# Nanobody mutations against Eubacterium lysophospholipase L1

Target, lysophospholipase L1 from Eubacterium: MKKILFFGDSNTYGFDPAGPIGGRYPEAQRWTNILMRSLGPEWTLEADGLNGRMIPDSPYMQGMLWDSVLRHEPDVLVIMLGSNDILSSRAEEPEDILTEISGKIESLMQYLAIQKKRAGLDFQIMLCVPPKMHTGVMRFDRTSGELPAVYRESAHRFAAHFIDASSWQVELTGDGVHFSEQGHKAFAVRMAQELKNHTL

Starting nanobody, numbered sequentially: EVQLVESGGGLVQPGRSLTLSCAASGSIKLLDALGWYRQAPGKQRELVAAIAFENTNYADSVKGRFTISRDNAKNSIYLQMNSLRPEDTALYYCARQNIVRPDEVYWGQGTQVTVSS

The predicted pose of the binder on its target:
Amino acid sequence: MKKILFFGDSNTYGFDPAGPIGGRYPEAQRWTNILMRSLGPEWTLEADGLNGRMIPDSPYMQGMLWDSVLRHEPDVLVIMLGSNDILSSRAEEPEDILTEISGKIESLMQYLAIQKKRAGLDFQIMLCVPPKMHTGVMRFDRTSGELPAVYRESAHRFAAHFIDASSWQVELTGDGVHFSEQGHKAFAVRMAQELKNHTL
Amino acid sequence: EVQLVESGGGLVQPGRSLTLSCAASGSIKLLDALGWYRQAPGKQRELVAAIAFENTNYADSVKGRFTISRDNAKNSIYLQMNSLRPEDTALYYCARQNIVRPDEVYWGQGTQVTVSS
């Protein structure tokens, strides 16, 4: 029995920007639930998605992630964050946004390494880059397209598994940020393949 | 505080056009997604058209007939509805939604469009 904790933002939450009730896809259409069904009973999945979540870069925010880890006791922690950091950055140049995100990811991975050692835990960390955004705003889209290189380097440095979801051709809604219904299906299929290919 | 006020609804014959307007009381920001939704009697509210960043998006049922636009100087968005059909009859709502914190959504009161066959 393997337990997976997915820690993410609105795309892990399952926000539907076209929905009639303030926009969450029905449970059966969320990639987290589709994935749970396709992996079978050897796996248990928990999804910790929060609208607006950015990479934890303060003691409070990093503590919230650690509390979720302690509560769920996962064998595998999958982190998919960064899109809101790009969208909320005050920097005007992609290079500067990338530098900010690189620092946040490094700080988080260092924090997790310390906490794992302190607690005597041995769960696997997977660092998943979000699918590329298509906002039409050059600094956002270019930064999103360059994010995989930053995440790959950080995953290698901290002995974490890198997942390049930017290559999965996940369909986005008209806002160029949130997964469409078809995007949720595609993401679930590709994540199932990734998890099956990279067993502990 | 943000208020959205729709106008331009009415009774029109099939094949004709209408322009809906939505005035926002506050400045429209880069992270605001702006949209038109509609709700026919007995149905769920559905997206008609939206603008987010540099992207526009339309429901399949209105593509080629409806055009969304905005005027940032007037804090307003518009829906040009051409070739109207009886199926377009609905209460039309303007909406403003933060893209990063999408649970933050503001709705107008709605304007009725009736297309009489």

All structures and outcomes here are computational predictions, and none is confirmed by experiment.

## Glutamate 54 to tyrosine, asparagine 55 to glutamine, glutamine 97 to methionine

This variant scores level with the starting design, which remains the baseline. Binder position 54 loses its backbone hydrogen bond with target Thr135, while Gln55 preserves the bonds to the target's His134 and Thr135 backbone and adds packing. Binder Met97 still meets target Phe15.

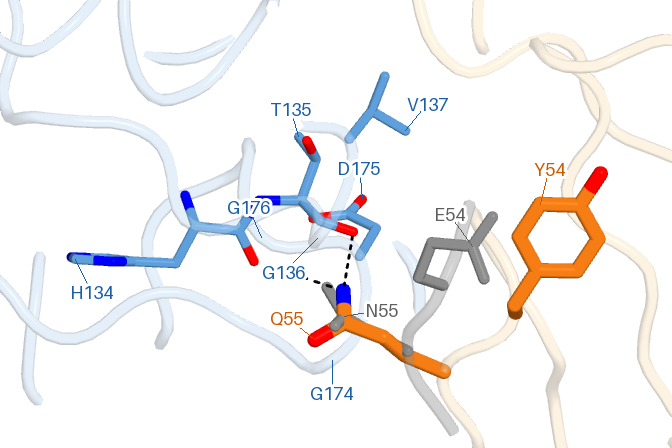
Asparagine 55 to glutamine and glutamate 54 to tyrosine near target His134 and Thr135, with old side chains gray, new ones orange and the target blue. Each close-up shows one of several predicted models, with close polar atoms joined by dashes; a bond that most other predictions lack is treated as absent in the text.

## Phenylalanine 53 to threonine, glutamate 54 to threonine, valine 100 to lysine

Predicted affinity decreases sharply, and the nanobody cannot be placed reliably. In the baseline, binder Phe53 in CDR2 rests against target Leu87, Thr135, Val137 and Phe140, and Val100 in CDR3 also reaches Leu87. A small polar threonine and a charged lysine probably suit this largely hydrophobic surface poorly.

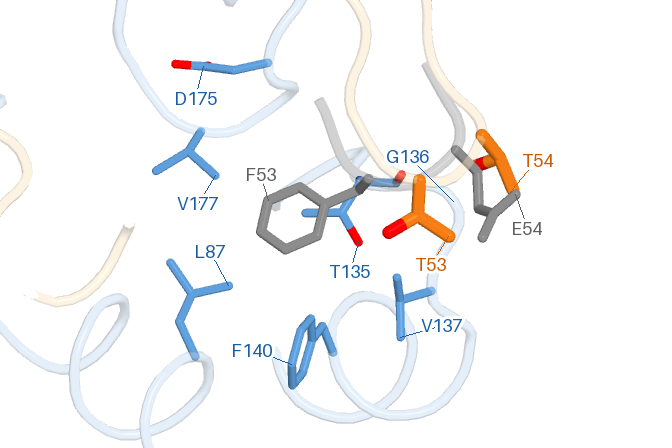
Phenylalanine 53 and glutamate 54 to threonine, overlaid on the baseline pose near target Thr135 and Phe140.

## Asparagine 57 to valine

Predicted affinity is essentially unchanged, so the baseline stays. Either side chain at this CDR2 position touches target Gly174, suggesting that the contact does not need a polar amide.

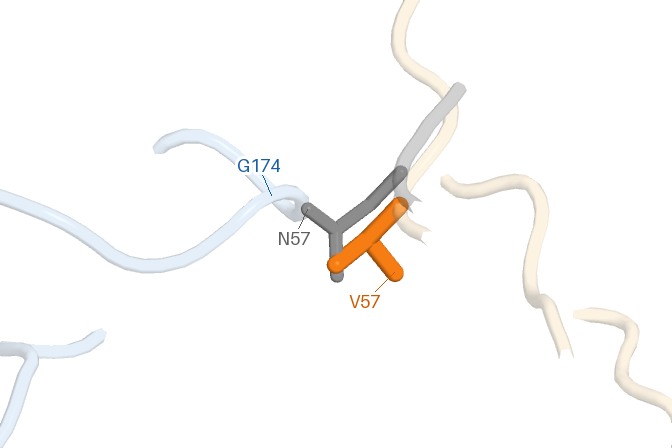
Asparagine 57 to valine beside target Gly174.

## Phenylalanine 53 to arginine, glutamate 54 to alanine, proline 102 to leucine

These mutations are expected to hurt badly, and no dependable binding geometry emerges. Arginine would bring charge to the hydrophobic patch that binder Phe53 covers. Replacing binder Pro102, which lies against target Phe15 and Asn51, may also loosen CDR3.

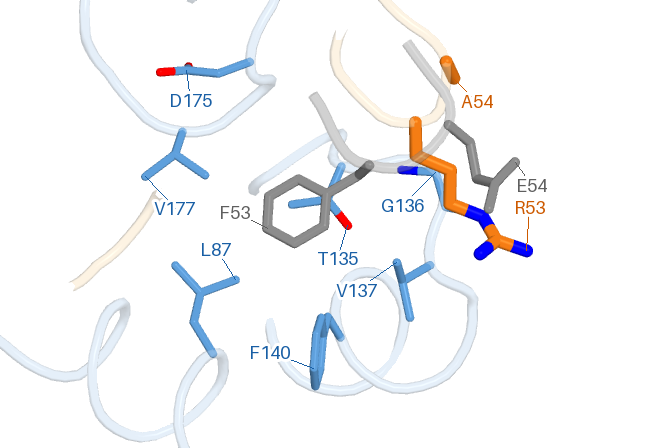
Phenylalanine 53 to arginine and glutamate 54 to alanine near target Leu87, Val137 and Phe140.

## Valine 100 to tyrosine, arginine 101 to tyrosine, aspartate 103 to serine

This CDR3 variant scores far below the baseline. Binder Tyr100 retains valine's backbone hydrogen bond with target Gly52 and its packing against Asn84 and Leu87. Binder Tyr101 settles against Gly52, and position 103 loses only a marginal contact. These contacts do not explain the drop.

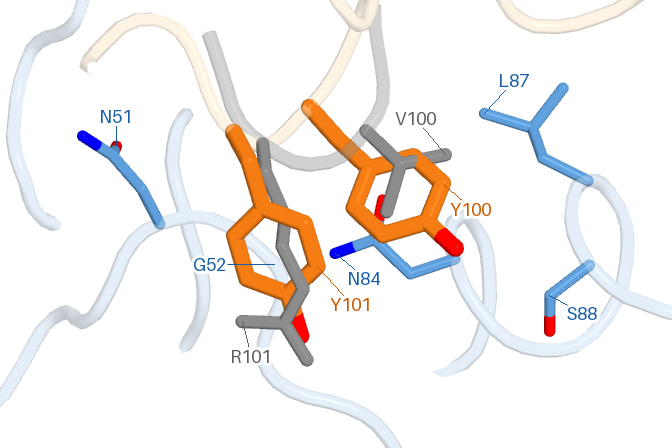
Valine 100 and arginine 101 to tyrosine near target Gly52, Asn84 and Leu87.

## Asparagine 57 to tyrosine

The mutation is predicted to strengthen binding and joins the baseline. Where asparagine meets only target Gly174, tyrosine also covers Asp175, although binder Asn55 loses its bond to target Thr135. Since valine makes no difference here, the ring's greater reach along the target loop is the likely advantage.

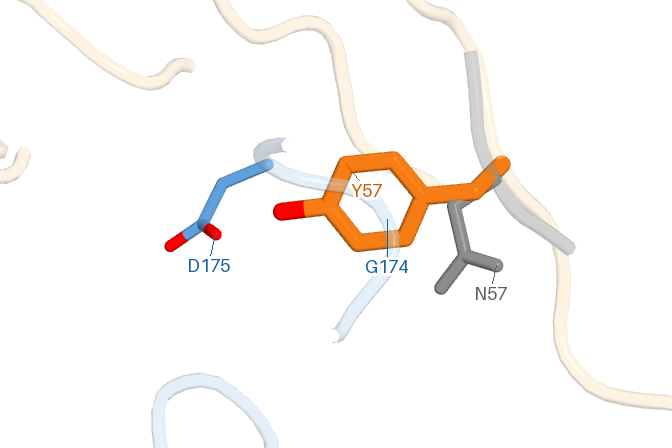
Asparagine 57 to tyrosine beside target Gly174 and Asp175.

## Leucine 30 to isoleucine, valine 100 to phenylalanine

The pair is expected to reduce affinity greatly. In CDR1, Ile30 keeps leucine's contact with target Phe140. Binder Phe100 extends to target Ser88 but gives up the backbone bond with Gly52. Framework Tyr37 also loses its bond to target Pro17, and new packing elsewhere apparently fails to compensate.

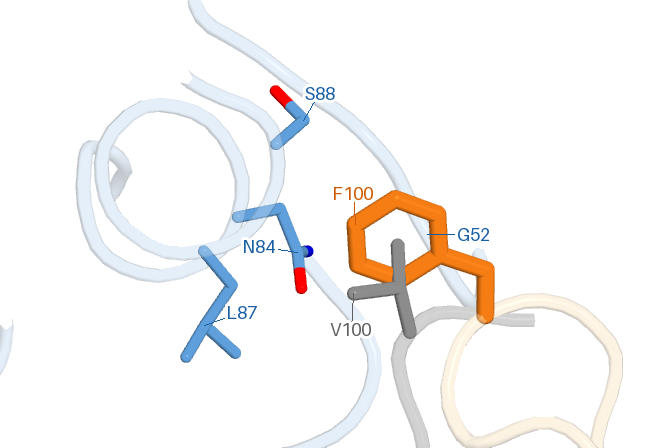
Valine 100 to phenylalanine near target Gly52 and Ser88.

## Tyrosine 57 to asparagine, valine 100 to isoleucine, arginine 101 to aspartate

Predicted affinity decreases. Binder Ile100 preserves valine's contacts, and position 101 has little to lose. However, binder Asn57 no longer reaches target Asp175, and the bond from binder Tyr37 to target Pro17 disappears. Undoing the helpful tyrosine plausibly contributes.

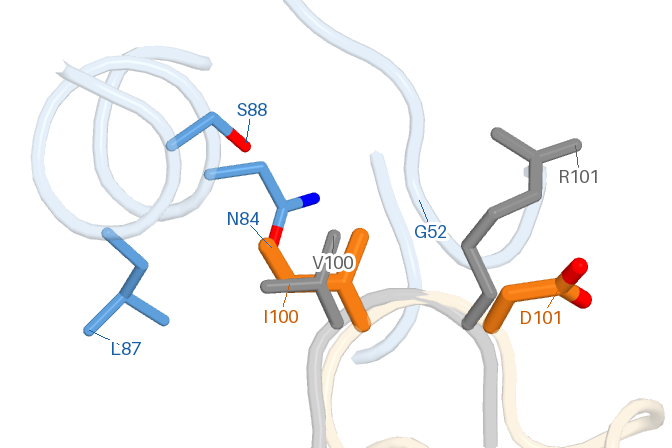
Valine 100 to isoleucine and arginine 101 to aspartate near target Gly52 and Asn84.

## Phenylalanine 53 to valine, valine 100 to serine, aspartate 103 to leucine

The variant scores far below the baseline, and its placement is uncertain. Binder positions 53 and 100 both shrink, probably leaving the surface around target Leu87 poorly covered. Valine is hydrophobic, so size may also matter at 53, though the accompanying mutations obscure this.

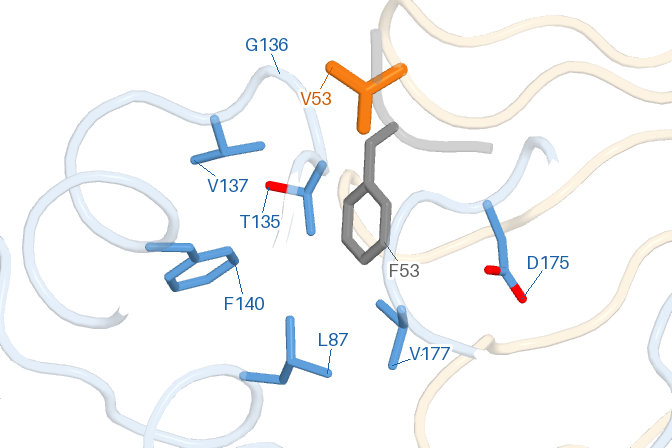
Phenylalanine 53 to valine near target Leu87, Val137 and Phe140.

## Valine 100 to phenylalanine

Alone, this mutation is predicted to weaken binding severely. The ring adds packing against target Gly52 and Ser88, but the hydrogen bonds to the target's Gly52 and Pro17 backbone vanish again. On this baseline, the extra bulk may shift how the nanobody sits.

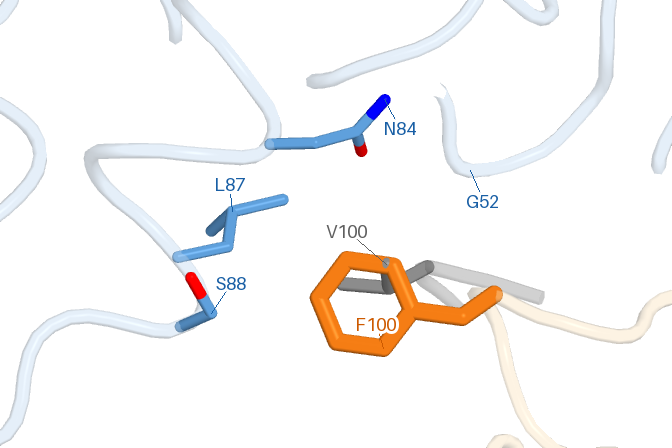
Valine 100 to phenylalanine beside target Gly52, Asn84, Leu87 and Ser88.

## Leucine 30 to isoleucine, alanine 33 to tyrosine, valine 100 to phenylalanine

Together these are expected to enhance affinity, and all three enter the baseline. In CDR1, Ala33 has no stable contact, whereas Tyr33 lies against target Asp175 and hydrogen-bonds to it, a natural pairing of hydroxyl and carboxylate. Binder Asn55 switches a bond from the backbone of target Gly174 to that of Asp175. Binder Ile30 adds target Val137, while Phe100 again reaches target Ser88 without the Gly52 bond.

Only Tyr33 separates this variant from the unfavorable Ile30 and Phe100 pair, so it accounts for the reversal in this setting.

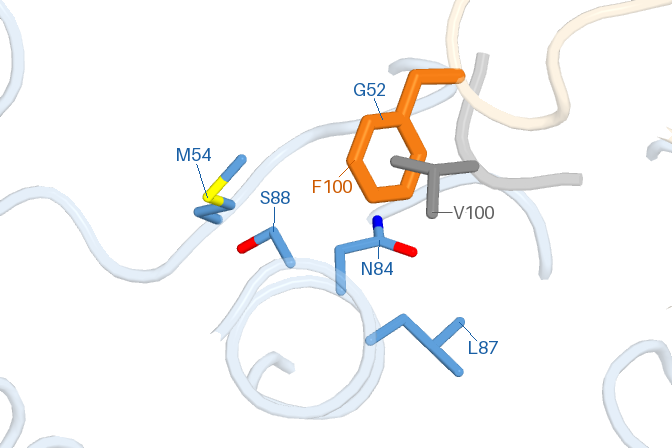
Valine 100 to phenylalanine near target Gly52, Met54, Asn84 and Ser88.

## Tyrosine 33 to asparagine, aspartate 103 to serine

Predicted affinity decreases steeply. Binder Asn33 loses both the bond and the packing with target Asp175, presumably because it is too short. Binder position 103 only grazes target Ile21 and Gly22 either way, making the missing tyrosine the likelier cause.

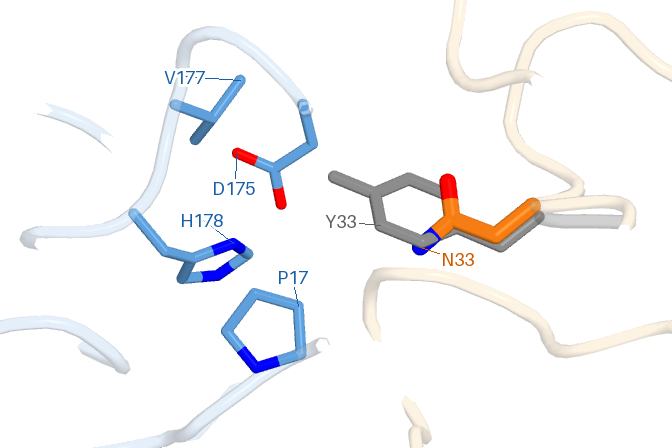
Tyrosine 33 to asparagine near target Asp175.

## Tyrosine 33 to asparagine, isoleucine 99 to tryptophan

This combination is expected to hurt. Binder position 33 again loses target Asp175. In CDR3, Ile99 touches only target His178, whereas Trp99 also reaches Leu87, Asp175 and Val177 and hydrogen-bonds to Asn84. The loss is milder than in the previous variant, so the large indole may partly compensate.

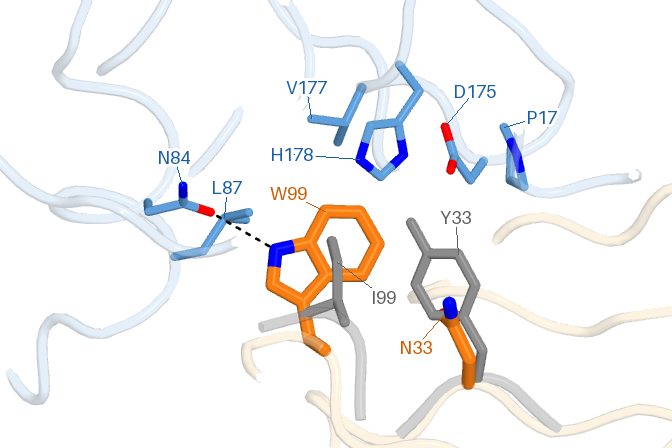
Isoleucine 99 to tryptophan and tyrosine 33 to asparagine near target Asn84, Asp175 and His178.

## Leucine 31 to glycine, phenylalanine 100 to valine

These mutations are predicted to weaken binding substantially. Glycine removes the CDR1 side chain that meets target Leu87 and may make the loop more flexible. Binder Val100 recovers the backbone bond with target Gly52, but binder Tyr33 and Asn55 both lose their bonds to target Asp175.

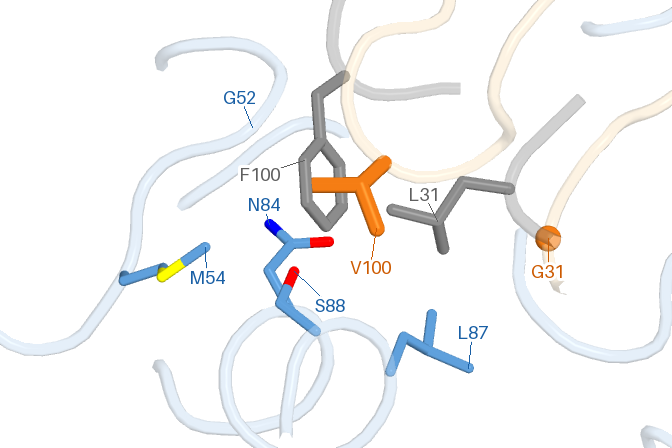
Phenylalanine 100 to valine and leucine 31 to glycine near target Gly52 and Leu87.

## Glutamine 97 to tyrosine, valine 105 to alanine

Predicted affinity increases, and both CDR3 mutations join the baseline. Binder Gln97 only brushes target Gly22, while Tyr97 lies against Phe15 and Ile21, nonpolar partners that should suit its ring. Binder Ala105 still touches Ile21 and may make room for the tyrosine, though their effects are not separated. Binder Tyr57 also gains a hydrogen bond to the backbone of target Pro17.

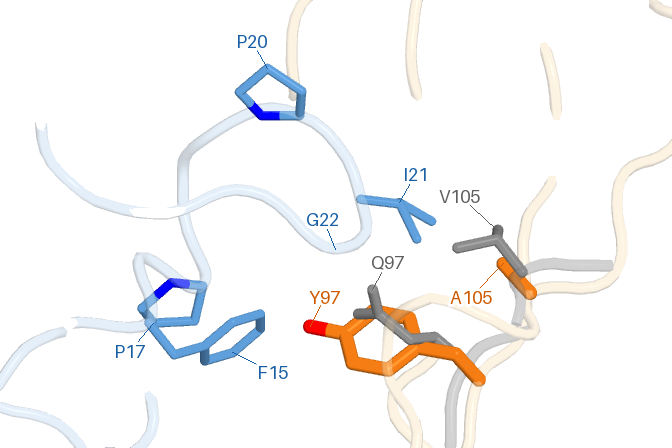
Glutamine 97 to tyrosine and valine 105 to alanine near target Phe15 and Ile21.

## Tyrosine 57 to asparagine, tyrosine 97 to arginine, phenylalanine 100 to valine

The variant scores far below the baseline. Binder Asn57 retains only target Gly174. Binder Arg97 bonds to the backbone of target Pro17 and Gly19 but abandons Ile21. Binder Val100 regains the bond with target Gly52 while losing Met54 and Ser88. Both bonds to target Asp175 disappear again, and the new polar contacts apparently cannot offset these losses.

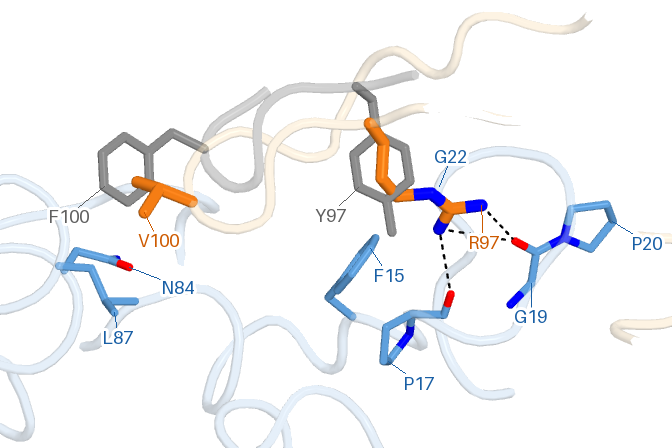
Phenylalanine 100 to valine and tyrosine 97 to arginine near target Phe15, Pro17 and Asn84.

## What the target wants from a binder

The best design carries Ile30, Tyr33, Tyr57, Tyr97, Phe100 and Ala105. It scores far above the start, with a confidently predicted interface.

Final sequence: EVQLVESGGGLVQPGRSLTLSCAASGSIKILDYLGWYRQAPGKQRELVAAIAFENTYYADSVKGRFTISRDNAKNSIYLQMNSLRPEDTALYYCARYNIFRPDEAYWGQGTQVTVSS

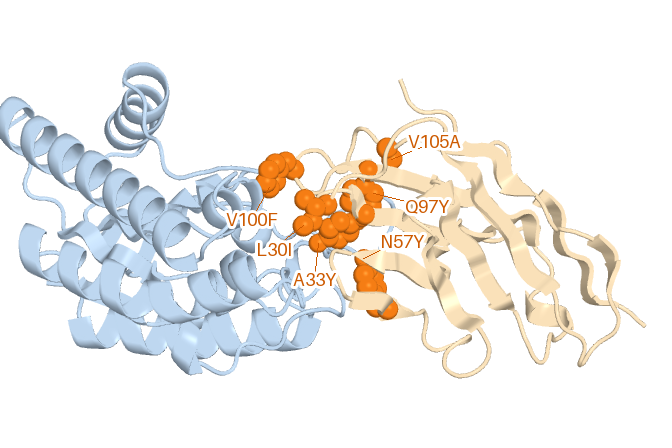
The final complex, with the target pale blue, the binder pale orange and mutated side chains as orange spheres.

The predictions favor aromatic side chains across the site. Binder Tyr33 and Tyr57, the best-supported gains, offer reach and hydrogen bonding around target Asp175 and Pro17, alongside polar Asn55. Binder Tyr97, paired with small Ala105, covers target Phe15 and Ile21. Binder Phe53, with aliphatic Ile30 and Leu31, covers target Leu87, Val137 and Phe140.

Binder position 100 depends on context. Phenylalanine scores poorly before Tyr33 arrives, yet both later variants that restore valine lose the hydrogen bonds to target Asp175, hinting that the two positions cooperate.

The predictions disfavor variants that shorten binder Tyr33 or Tyr57, strip the Leu31 side chain, or put a small or charged residue at 53, although each of those changes appears only alongside other mutations.